# A nanobody against a Dialister Rid family hydrolase

An arginine on a helix, with acidic residues close by, was the landmark of this site on a Rid family hydrolase from Dialister. The binder was a 125-residue nanobody. All structures and changes in binding described here came from computation on predicted interfaces, and none was measured.

Target sequence: MSEIQFKNGNGRFSEAVIHSGIIYTSGIVGDTPGADASLQTKEILAHFDRILAENHSDRKHILDLTVIIPDIRKNVNVVGDIINAWVNQDALPARFTYQGLLVSPLWNVEISMRAAQKS

Starting nanobody: QVQLVESGGGSVQAGGSLRLSCVASGDGLEYYIFGWFRQAPGKEREGVAALRRTFGLTYYADSVKGRFTVSLDNAKNTVYLQMNSLKPEDTALYYCAARIRRGRPILDPEVYDYWGQGTQVTVSA

Predicted starting complex, target first:
């Protein structure tokens, strides 16, 4: 059993927690408050690429994505299209997408990820 | 670690153009956000432009939108700032910087961990 690793904490929670070869990310929002869901999704996925690479993983080892969209009827297609283009087509992760209010109206999407580390 | 070396500063008359270069070296450069910042005498350092390789995203301060363009030459690991239609207000020491942390806006200098030495840009009336 490996130790639990707590990565990139901000004093309140970790960006990711790693245990038994599994990476569990926090919910991640973009870098541009008030931007549309398209830009914010791209920003989140860029951070996921970094988190995966830093922790010995890649897009082929994503287990699931949880996607929260405050205005799902407006934004689900653009968010989904960006994610679908980004994921590895030979290793499509599980996905759960639903509507929910986020901590600020300036965020139009929040995504969390679980991934397996490479063996 | 990331090392950044700026060049291309100089003096130019208002309306002119300059192109700044920032050569980056180090590991994992593809995951960094590269930013250009400037500091005029007596003022705080401010964000000018930034880019990230993933999705080719670029970011600009409102004061430079339409005049400045940030770009990346992947083969040379060199970030450029093309500055057109320069104004005396653009006079400053310009810095290249790199960040990997998140949690603050893209042009916020506080989250940039690596900095170049700066290159002076002087725009005369």
């Amino acid at each position: 059993m490996s130790e639990i690793q707590f990565k990139n904490g901000n004093g309140r929670f970790s960006e990711a927690v790693i245990h038994s070869g599994i990476i569990y990310t926090s919910g991640i929002v973009g870098d541009t408050p008030g931007a549309d869901a398209s830009l914010q999704t791209k920003e989140i996925l860029a951070h996921f690429d970094r988190i995966l690479a830093e922790n010995h993983s890649d897009r082929k080892h994503i287990l699931d994505l949880t996607v929260i969209i405050p205005d799902i009827r407006k934004n689900v297609n653009v968010v989904g299209d960006i994610i679908n283009a980004w994921v590895n087509q030979d290793a499509l992760p599980a996905r759960f997408t639903y509507q929910g209010l986020l901590v600020s109206p300036l965020w139009n999407v929040e995504i969390s990820m679980r991934a397996a580390q490479k063996s | 670690q990331v090392q950044l070396v700026e060049s291309g500063g100089g003096s130019v008359q208002a309306g002119g153009s300059l192109r700044l270069s920032c050569v980056a070296s180090g590991d994992g450069l593809e995951y960094y956000i590269f930013g250009w910042f400037r500091q005029a005498p007596g003022k705080e350092r401010e964000g000018v432009a930034a880019l990230r390789r993933t999705f080719g995203l670029t970011y600009y301060a409102d004061s430079v939108k339409g005049r400045f363009t940030v770009s990346l030459d992947n083969a040379k690991n060199t970030v450029y700032l093309q500055m057109n239609s320069l104004k005396p207000e653009d006079t400053a020491l310009y810095y290249c910087a790199a960040r990997i942390r998140r949690g603050r806006p893209i042009l916020d200098p506080e989250v940039y961990d690596y900095w170049g030495q700066g290159t002076q840009v002087t725009v005369s009336a």

Numbering runs sequentially along each chain, without an antibody scheme. That arginine, the target's R50, was met by the binder's Y31 in CDR1 and I100 in CDR3. The binder's CDR2 lay along the helical surface from target L39 to H47, while CDR3 also reached the target's strand residue E15 and the loop carrying I28 and D31. Each variant was made from the baseline, the best design at that point, and compared with it.

## 1. L57D

I'd call L57D a heavy loser for predicted binding. In CDR2, the leucine had rested against the target's L39 and K42, and with aspartate the model could not place the binder reliably. An acid beside a lysine might look attractive, but this spot probably needed a nonpolar partner for L39 and the hydrocarbon stem of K42. The baseline kept leucine.

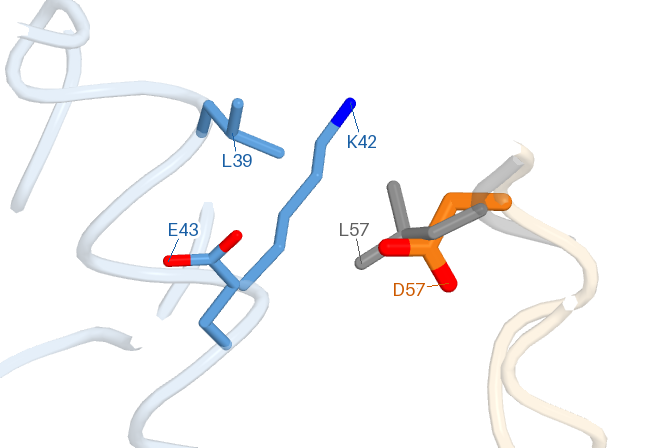
L57D laid onto the earlier design's pose near target L39, K42 and E43, with the old side chain gray, the new one orange and target residues blue. Dashes in these pictures mark polar contacts in a single prediction; some don't hold up in repeat predictions, and the text doesn't count them.

## 2. R104L

R104L was expected to weaken the complex. The CDR3 arginine had only grazed target D31, whereas leucine lay against the target's D31, P33 and W107. Elsewhere, though, binder R102 lost its salt bridge to target E15 and moved away from R50, and binder I106 lost its contact with D31. The local gain apparently came at the expense of the rest of the loop, and the change was dropped.

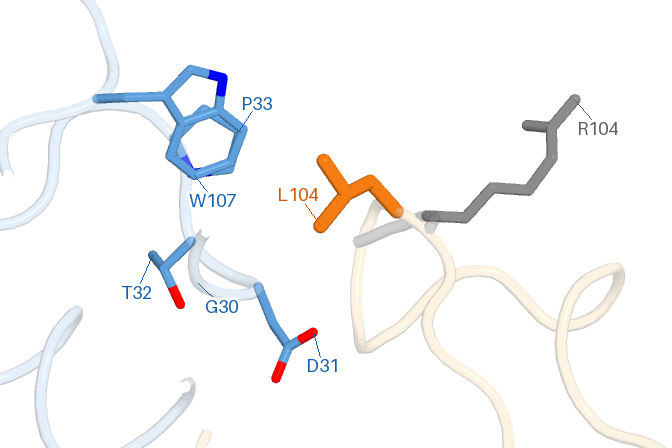
R104L with target D31, P33 and W107.

## 3. Y59W

Y59W gave a binder predicted to be much looser than the baseline. The CDR2 tyrosine had hydrogen-bonded to the target's E43, and the tryptophan variant had no dependable docking geometry. An indole is bulkier and carries its hydrogen-bond donor in a different place, so it may have been unable to reproduce that bond. Tyrosine stayed.

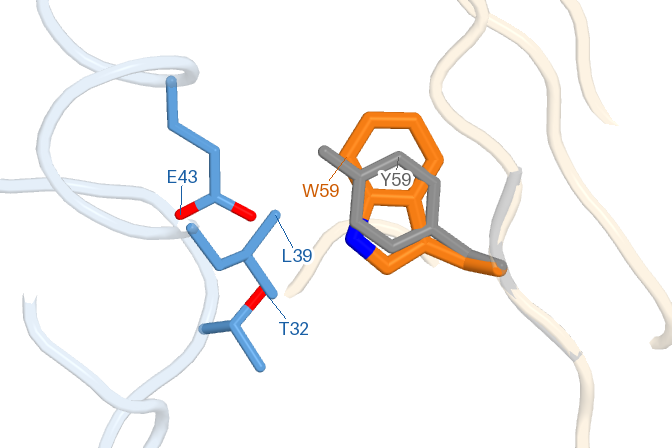
Y59W laid onto the earlier design's pose, with target T32, L39 and E43.

## 4. P105G

Predicted affinity improved after P105G. The CDR3 proline had only brushed target D31, and glycine made similarly faint contact with D31 and P33. The gains appeared elsewhere: binder Y59 settled against target L39, and binder R101 touched and hydrogen-bonded to target N8. Removing the proline ring frees the backbone and restores an amide hydrogen, which plausibly let the loop seat better. This variant became the baseline.

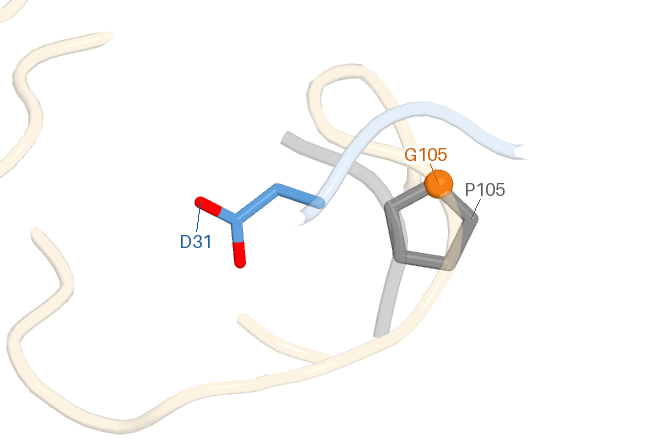
P105G beside target D31.

## 5. Y59F

With Y59F in place, modelled binding was far weaker than for the baseline. The tyrosine now both leaned on target L39 and hydrogen-bonded to E43, and phenylalanine left the binder's placement uncertain. Only the hydroxyl had been removed. Together with the tryptophan result, this suggested that an aromatic ring was not enough without a donor correctly aimed at E43. The change was discarded.

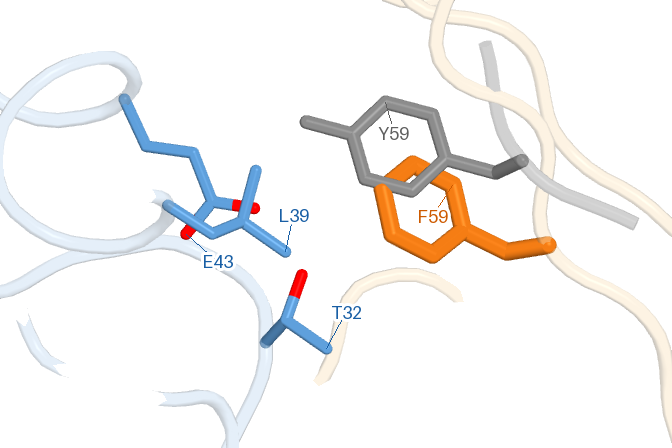
Y59F with target T32, L39 and E43.

## 6. I100N

I100N seemed to enhance computed affinity. Like the isoleucine before it, this CDR3 asparagine lay against target R50 and hydrogen-bonded to it through the backbone. Binder R101 gave up its contacts with target N8, but also left the repulsive neighbourhood of R50. That relief may have helped, as may a neutral amide in the charged surroundings of target R50 and E54. N100 was carried forward alongside G105.

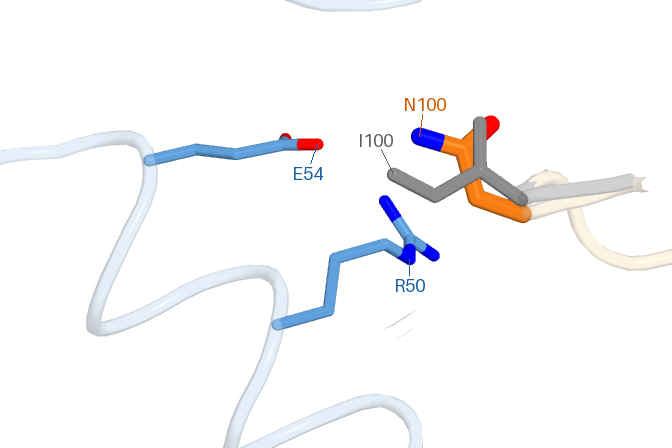
I100N with target R50 and E54.

## 7. N100D

I'd count N100D as a large loss in predicted binding. Aspartate kept the backbone hydrogen bond to target R50, but no longer lay against that residue, and it brought a negative charge close to target E54. The two side chains are nearly the same shape, so repulsion from the glutamate was the likely cause. The baseline retained asparagine.

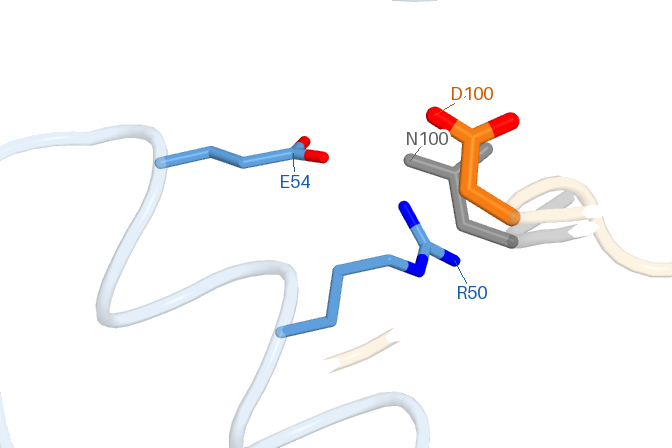
N100D with target R50 and E54.

## 8. R104F

R104F was expected to leave the complex about as stable as before. In this baseline the arginine rested on target P33, and phenylalanine extended that contact to the target's V29 and W107. The neighbouring interactions lost with leucine were not lost here, although the baseline had changed in between. Neither hydrophobic replacement turned extra contact into a predicted gain, and arginine remained.

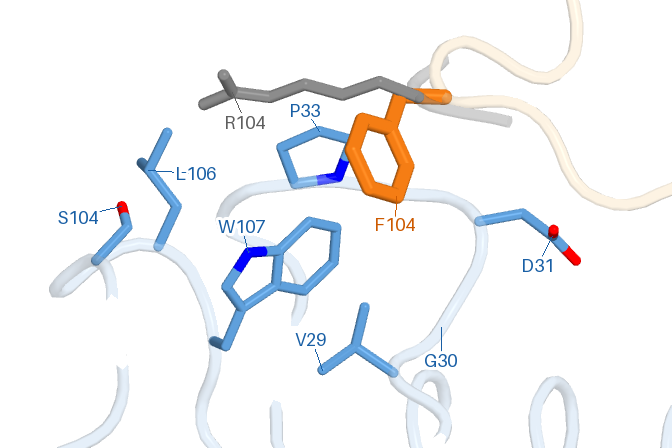
R104F with target V29, D31, P33 and W107.

## 9. R102P

R102P produced a binder predicted to hold the target more loosely than the baseline did. The CDR3 arginine had lain along target I28 and H47 and formed a salt bridge with E15, despite the nearby positive charge of R50. Proline kept only the H47 contact. Escaping the repulsion apparently did not repay the loss of E15 and I28, and the change was not kept.

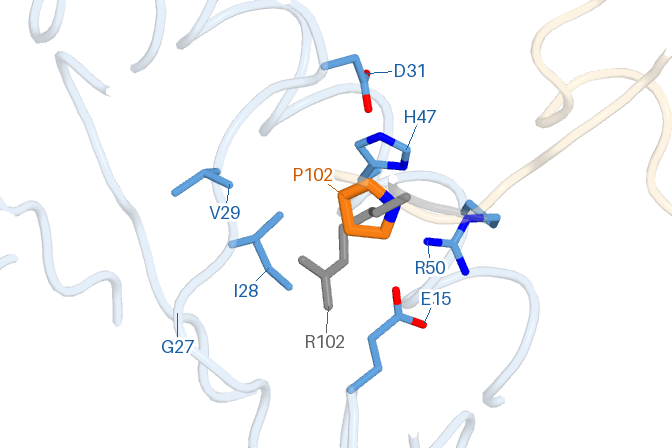
R102P with target E15, I28, H47 and R50.

## 10. R102K

Computed affinity was sharply reduced after R102K. Lysine still touched target I28 and H47, but abandoned E15 for a salt bridge with D31, contacting V29 and hydrogen-bonding to the backbone of V29 and G30. Meanwhile, a backbone hydrogen bond that binder G105 had by then formed with D31 disappeared.

Both replacements at this position lost E15. Lysine may have fared so poorly because it also disturbed the binder's grip on D31. Arginine stayed in the baseline.

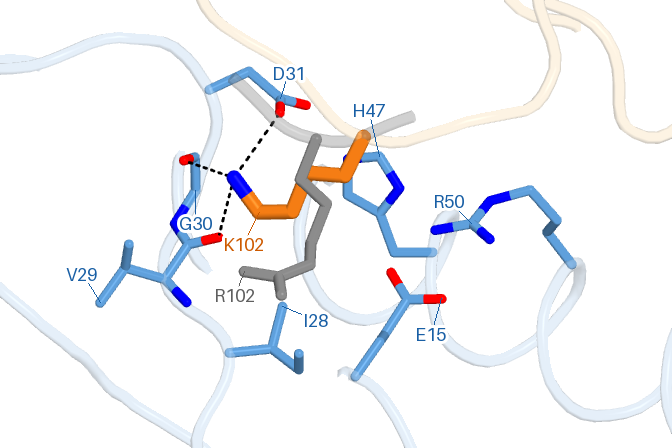
R102K with target E15, I28, V29, G30, D31 and H47.

## 11. R101Y

With R101Y in place, predicted binding fell far below the baseline. Arginine and tyrosine alike made only glancing contact with the target's H47 and R50, so the contacts did not explain this result. An effect on the shape of CDR3 was possible, but that is conjecture. The variant was set aside.

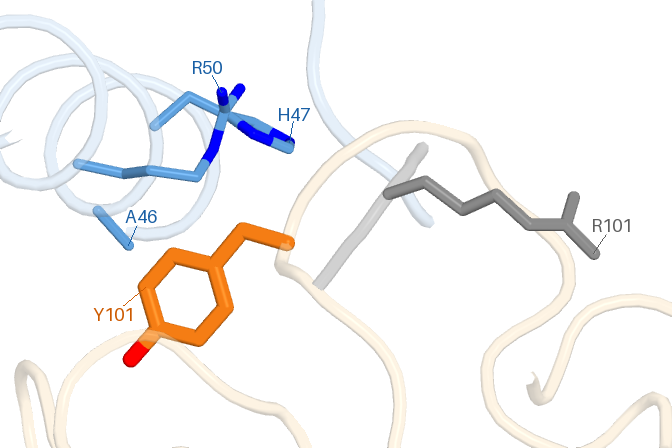
R101Y with the old binder laid onto the new pose, near target A46, H47 and R50.

## 12. G103N

G103N seemed to diminish modelled affinity greatly. Neither residue did more than skim target D31, yet binder R99 lost the salt bridge it had been making with D31, and binder Y59 came away from target L39. Glycine adopts backbone angles that other residues find costly, so the CDR3 turn may have depended on it. The glycine was retained.

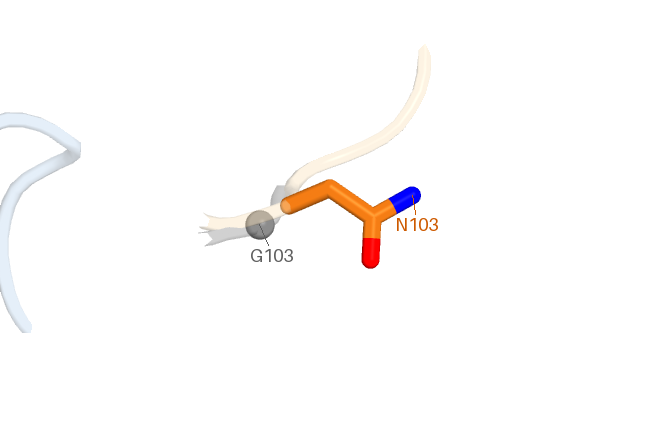
G103N, with no target residue close enough to be drawn.

## 13. N100L

I'd call N100L a loser by a wide margin for predicted binding. Leucine still lay against target R50, but the backbone hydrogen bond was gone. Isoleucine had supported that bond, so hydrophobicity alone was an unlikely explanation. More probably, leucine's different branching shifted the backbone. Asparagine again stayed.

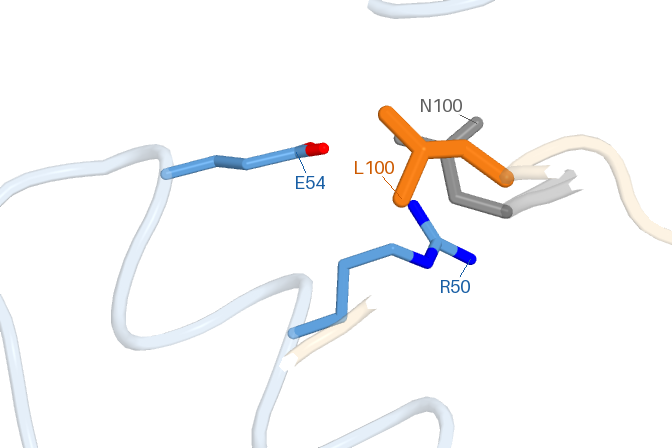
N100L with target R50 and E54.

## 14. D108E

D108E was expected to strengthen the complex. Neither acid had a persistent contact with the target from this part of CDR3, so the interface offered no direct explanation. The extra methylene preserved the charge and may have helped to support the loop from within the nanobody. The variant became the baseline, now carrying N100, G105 and E108.

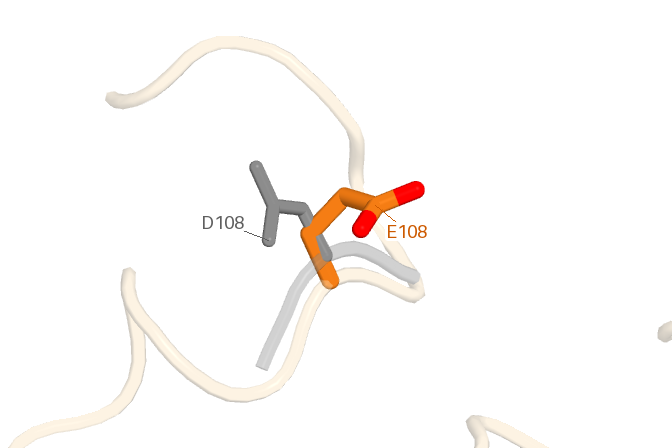
D108E, with no target residue close enough to be drawn.

## 15. R52K

R52K yielded a binder predicted to be far looser than the baseline. The CDR2 arginine had formed a salt bridge with target D31, leaned on E43 and hydrogen-bonded to H47. With lysine, no trustworthy arrangement of the complex emerged. A broad guanidinium group can serve partners on the loop and the helix together, which a compact amine probably could not. The change was rejected.

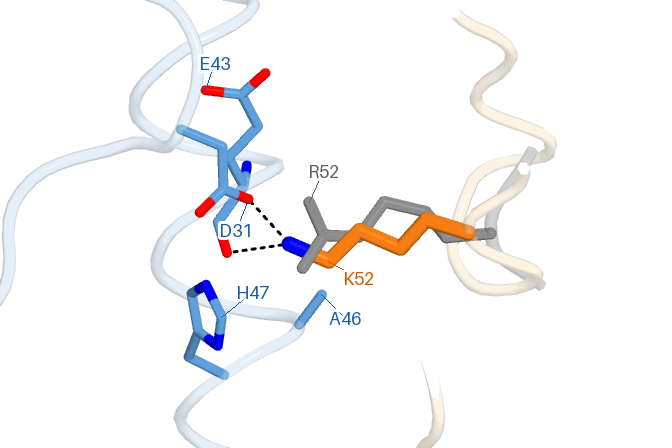
R52K with target D31, E43, A46 and H47.

## 16. F55L

Predicted affinity was greatly reduced after F55L. The CDR2 phenylalanine had nestled among the target's K42, L45, I82 and W86. Leucine kept K42 and touched A46, but did not reach the hydrophobic patch of L45, I82 and W86. New contacts from binder R52 to target A46 and from binder T54 to target D49 did not compensate. The ring's size and flat face seemed to matter, and phenylalanine remained.

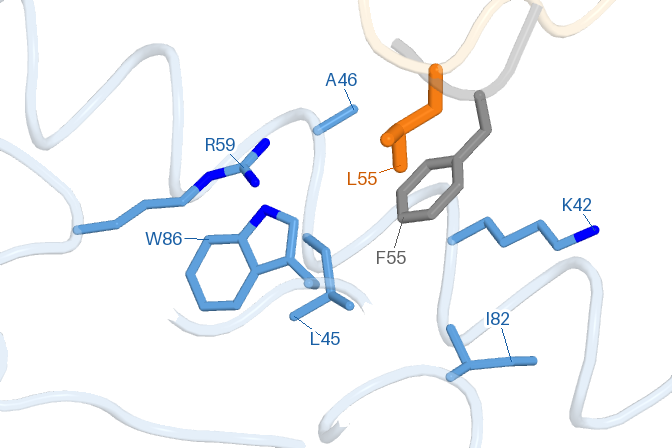
F55L with target K42, L45, A46, I82 and W86.

## 17. R52Y

With R52Y in place, computed binding was much weaker than for the baseline. Tyrosine lay against target E43 and A46, but replaced the D31 salt bridge with a hydrogen bond and lost the bond to H47. Binder T54 gained a hydrogen bond to target D49, and binder L57 a contact with E43.

In CDR3, however, R99 lost its salt bridge to target D31, N100 lost its close fit against R50, and R102 drew away from R50. Since neither lysine's charge nor tyrosine's flat hydrogen-bonding side chain sufficed, the position seemed to need arginine's combination of the two, and arginine was kept.

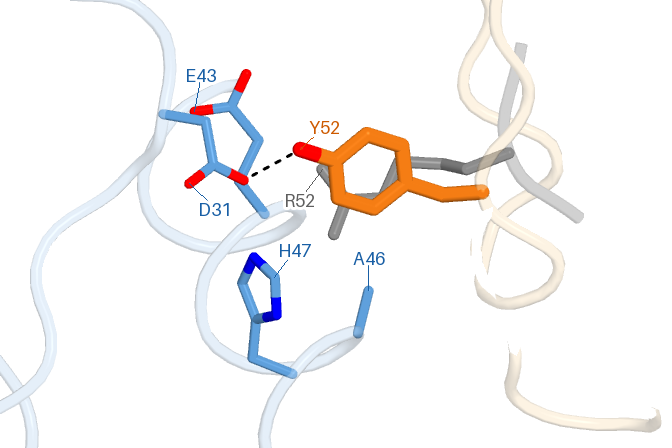
R52Y with target D31, E43, A46 and H47.

## 18. Y31I

Y31I seemed to cut predicted affinity severely. The binder's CDR1 tyrosine had covered the target's D49, R50 and A53, and with isoleucine the model could not settle on a convincing complex. A short, branched side chain probably could not span that stretch of helix as the ring had. The baseline was left as it stood.

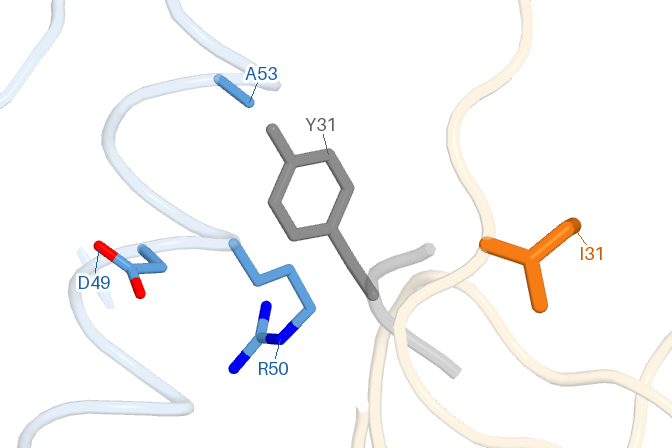
Y31I with target D49, R50 and A53.

## The final design and what the target wants

The best design combined I100N, P105G and D108E, all in CDR3. It was predicted to bind far better than the starting nanobody, with a confidently modelled interface in which binder N100 also hydrogen-bonded to target E54.

Final nanobody: QVQLVESGGGSVQAGGSLRLSCVASGDGLEYYIFGWFRQAPGKEREGVAALRRTFGLTYYADSVKGRFTVSLDNAKNTVYLQMNSLKPEDTALYYCAARNRRGRGILEPEVYDYWGQGTQVTVSA

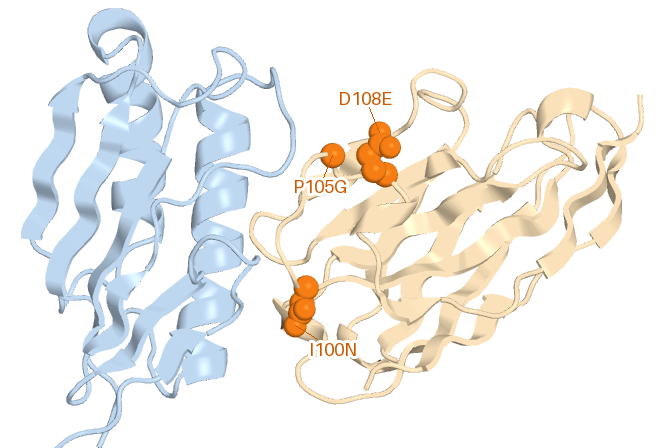
The whole final complex, with the target pale blue, the binder pale orange and the side chains that differ from the start as orange spheres.

Along the target's helical surface, the predictions favored the binder's original side chains: aromatic Y31 over D49, R50 and A53, aromatic F55 against L45, I82 and W86, nonpolar L57 beside L39 and K42, and the hydroxyl of Y59 directed at E43. They favored arginine specifically at binder position 52, linking target D31 and H47, and at 102, reaching target E15.

In CDR3, they favored a neutral amide at 100 beside target R50 and E54, glycines at 103 and 105, and a loop that held target D31 through the R99 salt bridge and the G105 backbone. They also preferred arginine to tyrosine at binder position 101 and glutamate to aspartate at 108, for reasons the contacts did not reveal.

The predictions argued against acids at binder positions 57 and 100, leucine at 100, lysine in place of either key arginine, and smaller aliphatic replacements for the rings at 31 and 55. Added hydrophobic contact at 104 brought no predicted benefit, and new contacts generally did not pay when they displaced the binder's links to target E15, D31 or R50.